# Side-chain replacements in a minibinder for FliS

The target was the flagellar secretion chaperone FliS from Pseudomonadota.

Target sequence: MFGMMTNPRAAYETVEVNVRAEVAEPHQLILMLYEGALQSIAKALLQLESHDMGGMSQSLNRAIDIIAMGLKASLDYKSGADLAESLSALYDYMCERLQAANIKGDRASIQEVEALLRELHSAWAEIANDPAVVSKSRNAA

Starting binder: MDYAARFFGSFQYEFLRYLAERVEKGDKKAIKALVRILRVILRADKKHGFYSPKVEEYFEELEKKLE

Folding the sequences together gives this model.
Amino acid sequence: MFGMMTNPRAAYETVEVNVRAEVAEPHQLILMLYEGALQSIAKALLQLESHDMGGMSQSLNRAIDIIAMGLKASLDYKSGADLAESLSALYDYMCERLQAANIKGDRASIQEVEALLRELHSAWAEIANDPAVVSKSRNAA
Amino acid sequence: MDYAARFFGSFQYEFLRYLAERVEKGDKKAIKALVRILRVILRADKKHGFYSPKVEEYFEELEKKLE
């Protein structure tokens, strides 16, 4: 169960992000979400190293919320695109691994998700710096 | 009003669809971008036991166009 759907405070935080999203380009939103998830994961790894299991749990749950409620939710596909389904399944896998790591304190599972997110973030960041991508966003506005 | 769904709801889908449309027009920058994303997905699929043969076929087709 995602915290955003069961917590009014989480809904409020989503409203603040949504206000900023009204002026942000789609590729910027993607990068913001990846960077936020990676920051939460980095914090979870430090907390695990310090044996702060409660803090680790909070940081992992934050990353899960960003992946599920931000990244996966932005894959609302209507034409049955196989790529969107594959990426959605990858986000589900990431959330499953982080949930398992939260239960077991498993560093390797957290690091696995970190590596996947970093590779995807790098690909998205390179695309976001492409002039053709930026010009499409301005026209769609 | 559910404006979160309005502004976040499909932006990755819209962007991926935009890239696919440019691939159909032969835009090599779009092809390179999709190849990068597909490579990450397929590596993860193979490593972790969830696999999409349609995505792999598309990746191989695009990779060939870059050579």

All structures and binding changes described here were computed, not observed in experiments.

## Y18→V/A33→R

Applied to the starting binder, Y18→V/A33→R was predicted to be detrimental to binding. In the starting design, which was the first baseline, binder Y18 on helix 2 had touched target K136, and binder A33 on helix 3 had rested against target I127. The mutant could not be placed reliably. Arginine may have been too long for that space, but the two replacements were not tested separately.

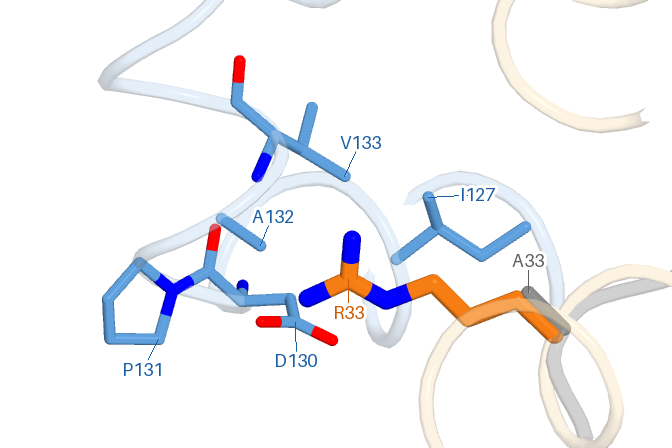
A33→R overlaid on the earlier pose near target I127, D130 and V133, with the old side chain gray, the new one orange and target residues blue. In every panel, a dashed line is a polar contact in that particular model; the discussion ignores those that don't recur across predictions.

## F7→Y

The binder bearing F7→Y performed like the baseline in the prediction. On helix 1, phenylalanine had lain against target E22, whereas tyrosine met target N18. The added hydroxyl brought no evident benefit, and F7 stayed.

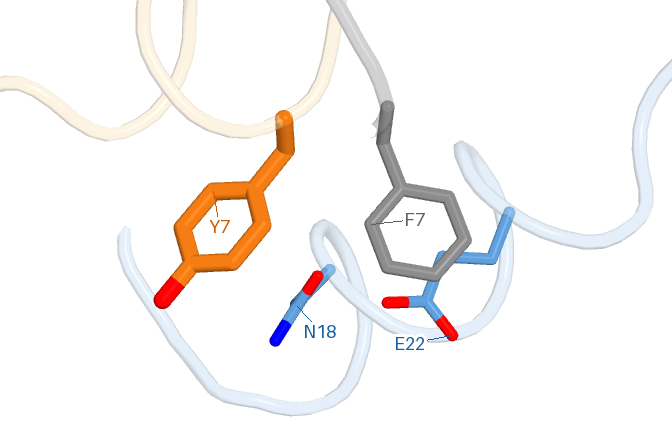
F7→Y near target N18 and E22, with the old binder overlaid on the new pose.

## A33→S/I41→V/H48→F/F50→M

With A33→S/I41→V/H48→F/F50→M, modelled binding dropped. Binder A33, I41 and the loop residue F50 had contacted target I127, L87 and A89, respectively, while binder H48 had hydrogen-bonded to target Y93 and E112. Phenylalanine cannot make those bonds, and valine offers less nonpolar surface than isoleucine. With no dependable pose, however, no single cause could be identified, and the mutant was discarded.

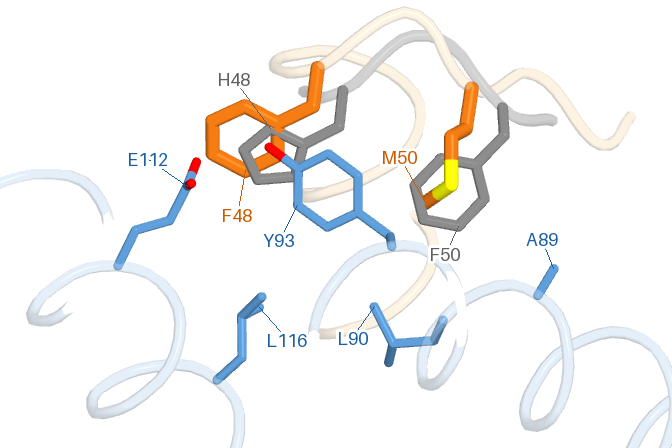
H48→F and F50→M beside target A89, Y93 and E112.

## F11→L/F15→N/L16→V/V55→A

The combination F11→L/F15→N/L16→V/V55→A was predicted to harm binding. On binder helix 2, F11 had covered target P26, L29, I30, L33 and S74; F15 had met target I30, W124, I127 and V133; and L16 had touched target L83 and W124. Binder V55 had adjoined target D82. Every replacement shrank a hydrophobic side chain, which may explain why no convincing complex emerged. The baseline stood.

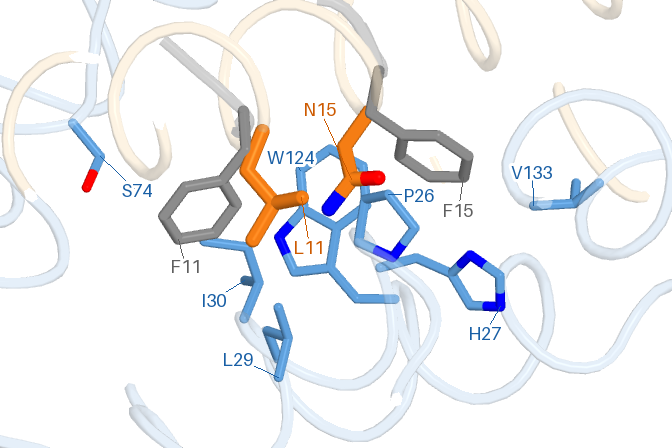
F11→L and F15→N among target P26, L29, I30 and W124.

## Y13→M

The binder bearing Y13→M was predicted to outperform the baseline and took its place. Methionine on helix 2 kept the contacts with target L75 and D76 and reached target A84, giving up target Y77 and a backbone hydrogen bond to target S74. A flexible, nonpolar chain perhaps fitted here more easily than a rigid ring.

Elsewhere, binder Y18 and R22 engaged target V133, and R22 bonded to the backbone of target A132, while binder R43 lost its salt bridge to target E119. The gain therefore need not have been purely local.

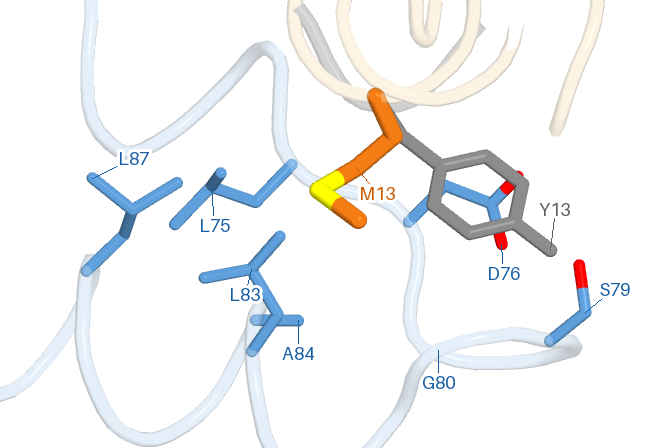
Y13→M next to target L75, D76 and A84.

## F15→N

When F15→N was tried alone, computed binding fell sharply, and it was rejected. The binder's ring had sat among target H27, I30, W124 and I127, and the mutant had no trustworthy pose. A short polar amide was probably a poor partner for this largely hydrophobic surface.

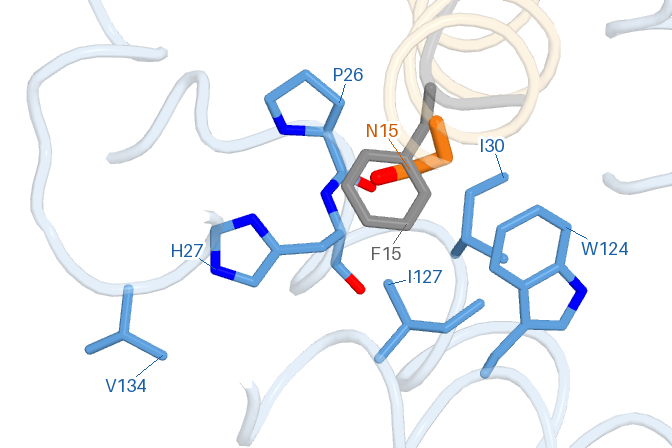
F15→N near target H27, I30, W124 and I127.

## L38→G

Applied to the baseline, L38→G was predicted to be severely detrimental and was not kept. Binder L38 had only grazed target L83, so lost contact hardly explained why the mutant could not be positioned. Glycine may instead have destabilized helix 3 or left a hole in the binder's core.

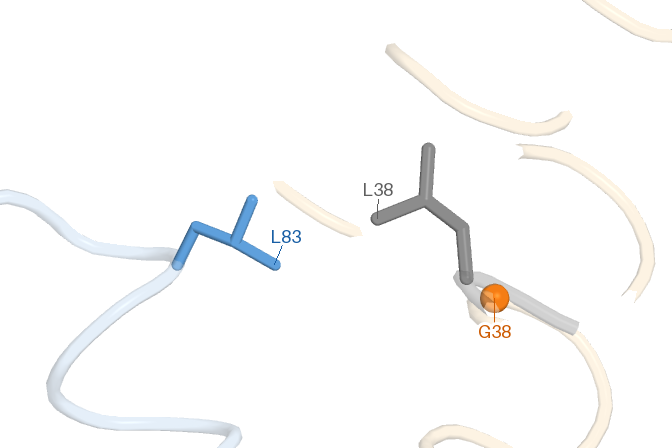
L38→G opposite target L83.

## Q12→I/M13→N

The binder bearing Q12→I/M13→N fell far below the baseline in the prediction and was set aside. Binder Q12 had nestled among target I30, L75 and W124, hydrogen-bonding to target S74, Y91 and the backbone of L71. An isoleucine side chain cannot form such bonds, and asparagine removed the nonpolar reach of binder M13. Either change could have accounted for the absence of a reliable pose.

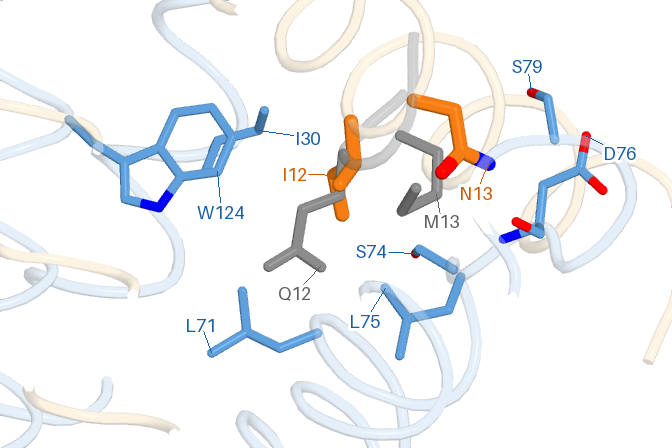
Q12→I and M13→N beside target L71, S74, L75 and W124.

## Y3→I/K29→L/A44→F/H48→Y

With Y3→I/K29→L/A44→F/H48→Y, modelled binding rose, and all four replacements were carried forward. Binder position 3 had no consistent target contact before or after. On helix 3, binder L29 settled against target D130, which lysine had only brushed. Binder F44 reached target L90 and Y93, where alanine had met target L116. Binder Y48 stayed against target Y93 and made a hydrogen bond to target E112 that histidine had lacked in the baseline.

The pose also shifted, restoring the salt bridge from binder R43 to target E119 and bonding binder S52 to target S86. No one replacement could be credited.

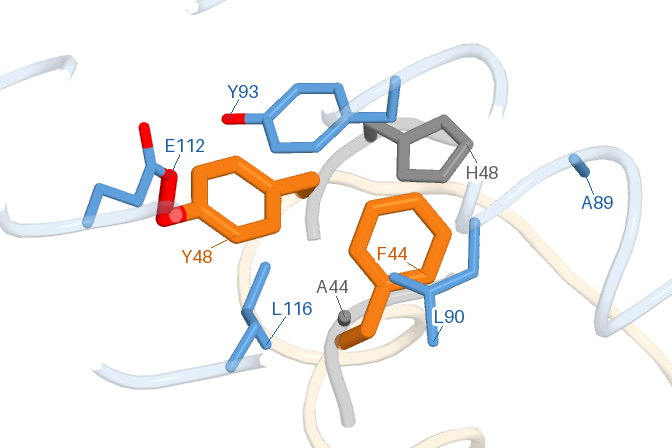
H48→Y and A44→F near target L90, Y93, E112 and L116.

## K54→E

The replacement K54→E was predicted to weaken binding and was not adopted. This helix 4 position lay against target D82 in both designs, so glutamate brought two negative charges together. Repulsion was the likely cost, and the hydrogen bond between binder S52 and target S86 also disappeared.

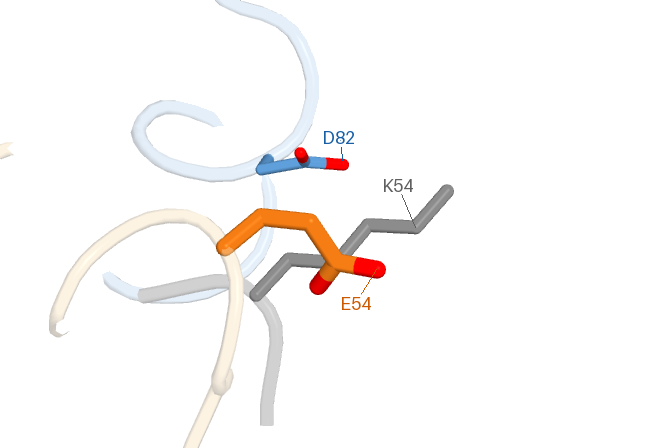
K54→E next to target D82.

## R36→K/K54→E

The binder bearing R36→K/K54→E was predicted to underperform the baseline, which remained in place. On helix 3, lysine preserved arginine's salt bridge to target E126 but not its hydrogen bond to target S122. Binder E54 again faced target D82. Since K54→E was unfavorable alone, the result said little about position 36.

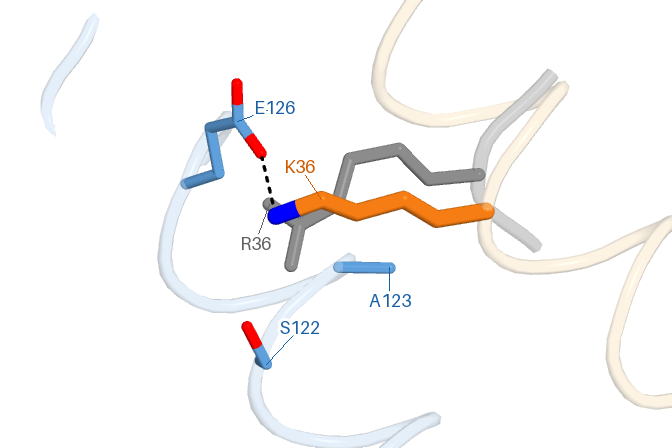
R36→K beside target S122, A123 and E126.

## A20→G/A33→V

When A20→G/A33→V was tried, computed binding increased, and the mutant became the baseline. Binder position 20 on helix 2 made no lasting target contact in either form. Binder V33 extended alanine's contact with target I127 to target A123 and E126, suggesting room for a slightly larger nonpolar group, although its effect was not isolated.

Binder M13 also formed a backbone hydrogen bond with target S74. Binder R22 gained a salt bridge to target D130, while binder R17 lost one to target D76.

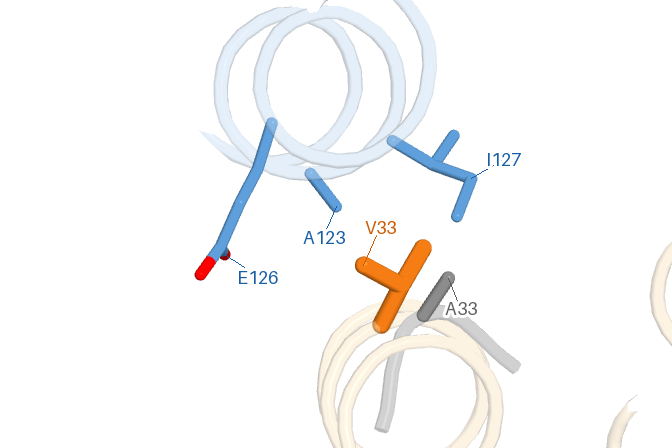
A33→V near target A123, E126 and I127.

## A30→L

Applied to this baseline, A30→L was predicted to be highly detrimental and was discarded. Binder A30 on helix 3 had been at the very edge of contact with target I127, and the mutant gave no credible complex. Leucine may have crowded the target or the binder's own helices: a light contact need not mean spare room.

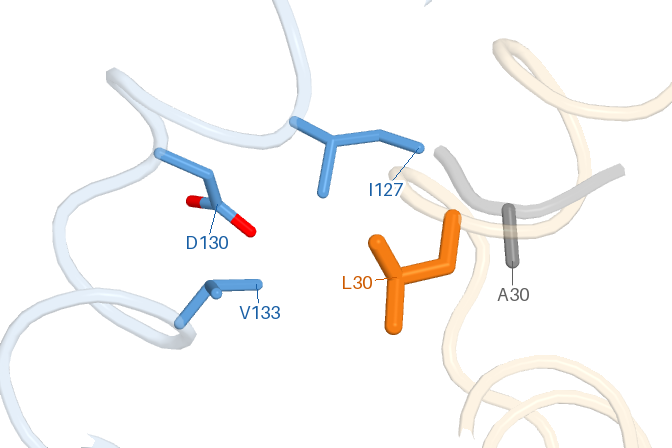
A30→L near target I127, D130 and V133.

## F11→A

The binder bearing F11→A was predicted to do much worse than the baseline, so F11 stayed. Alanine still touched target P26 but no longer reached target L29, I30, L33 or S74, and binder F15 lost contact with target I30. The large ring had apparently filled a hydrophobic patch that a methyl group could not.

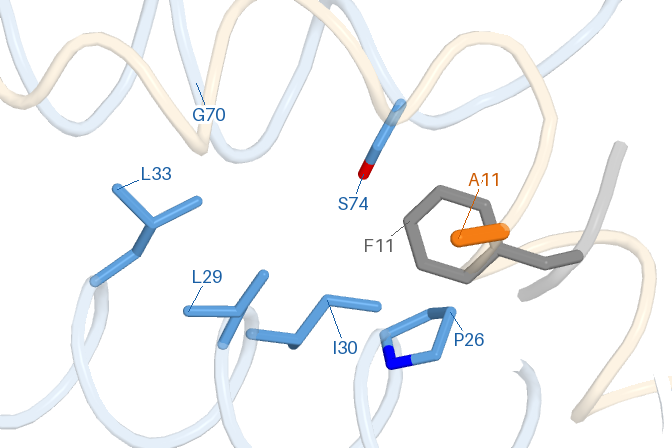
F11→A among target P26, L29, I30, L33 and S74.

## F11→K

With F11→K, modelled binding dropped steeply, and no pose could be assigned with confidence. Lysine has length but lacks a broad aromatic face, and burying its charge among target L29, I30 and L33 would probably be costly. The baseline was unchanged.

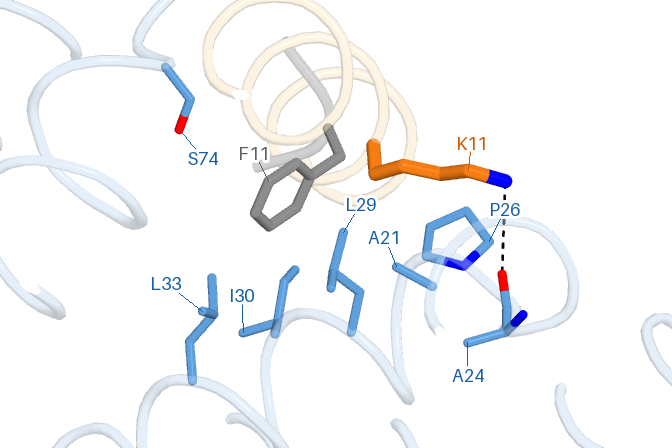
F11→K beside target P26, L29, I30 and L33.

## F44→A

The reversion F44→A was predicted to be neutral for binding. The binder's ring had lain across target A89, L90 and Y93, whereas alanine only skimmed the latter two. F44 was retained, but its bulk seemed dispensable here, suggesting that it had not driven the earlier gain from Y3→I/K29→L/A44→F/H48→Y.

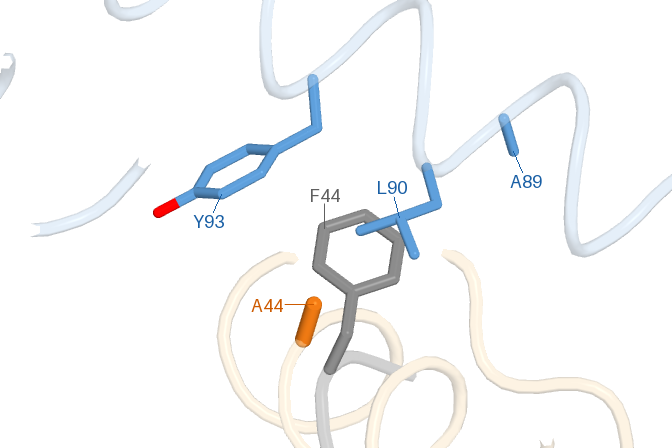
F44→A opposite target A89, L90 and Y93.

## F15→M

The binder bearing F15→M outperformed the baseline in the prediction and replaced it. Methionine kept the contacts with target H27, I30 and W124 and exchanged target I127 for P26. Binder L19 came against target W124, and binder R17 regained its salt bridge to target D76. Together with F15→N, this suggested that the site needed a sizeable nonpolar side chain, but not necessarily a ring.

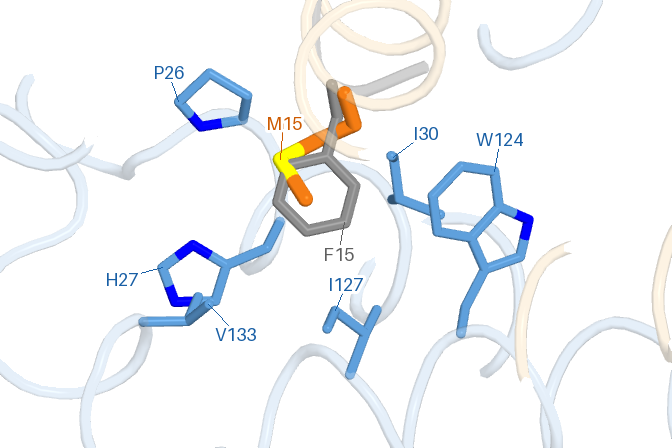
F15→M among target P26, H27, I30 and W124.

## F11→P/R36→K

When F11→P/R36→K was tried, computed binding decreased, and neither replacement was kept. Binder P11 touched target P26, L29 and S74 but missed target I30 and L33. Binder K36 held the salt bridge to target E126 and lost the hydrogen bond to target S122. Reduced hydrophobic coverage was consistent with the other position 11 mutants, though either replacement could have contributed.

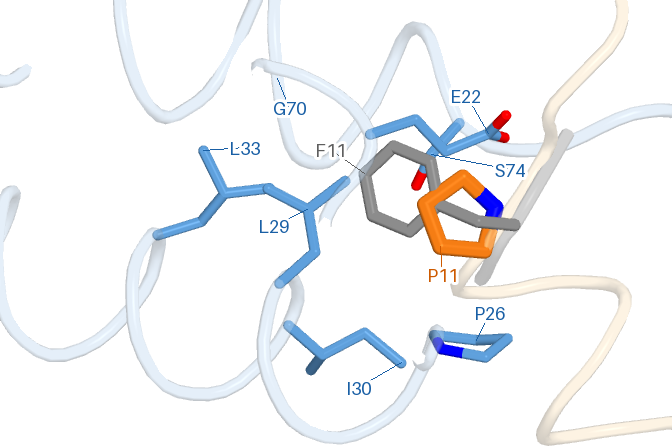
F11→P near target P26, L29, I30, L33 and S74.

## The resulting design and what FliS favors

The best design carried Y3→I/Y13→M/F15→M/A20→G/K29→L/A33→V/A44→F/H48→Y. It was predicted to bind far better than the starting binder, with a confidently modelled interface.

Final binder: MDIAARFFGSFQMEMLRYLGERVEKGDKLAIKVLVRILRVILRFDKKYGFYSPKVEEYFEELEKKLE

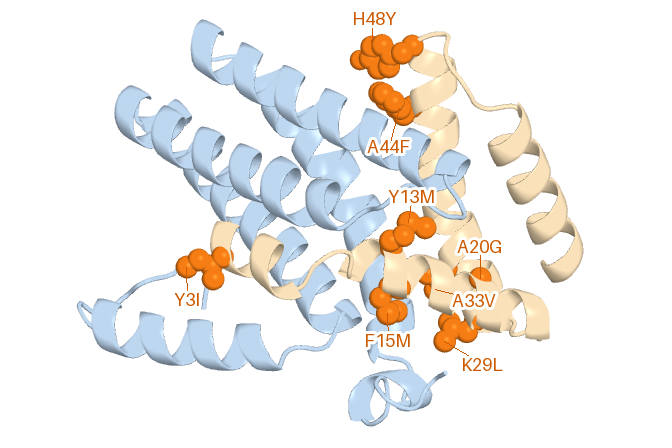
The whole final complex, with the target pale blue, the binder pale orange and side chains that differ from the start as orange spheres.

On binder helix 2, the predictions favored a large hydrophobic ring at position 11, covering target P26, L29, I30 and L33. They favored methionine at 13, beside target L75, and at 15, against target I30 and W124. Binder Q12 supplied hydrogen bonds to target L71, S74 and Y91, although it was never replaced alone.

On binder helix 3, the preferred design had alanine at 30, valine at 33 and leucine at 38, while position 44 accepted either alanine or phenylalanine. Binder Y48 hydrogen-bonded to target Y93. Positive side chains complemented the target's acidic residues: binder R17, R22, R36, R43 and K47 paired with target D76, D130, E126, E119 and E112, respectively, though none was tested in isolation.

The predictions argued against a small or charged residue at binder position 11, a short polar one at 15, added bulk at 30, glycine at 38, and a negative charge at 54 facing target D82.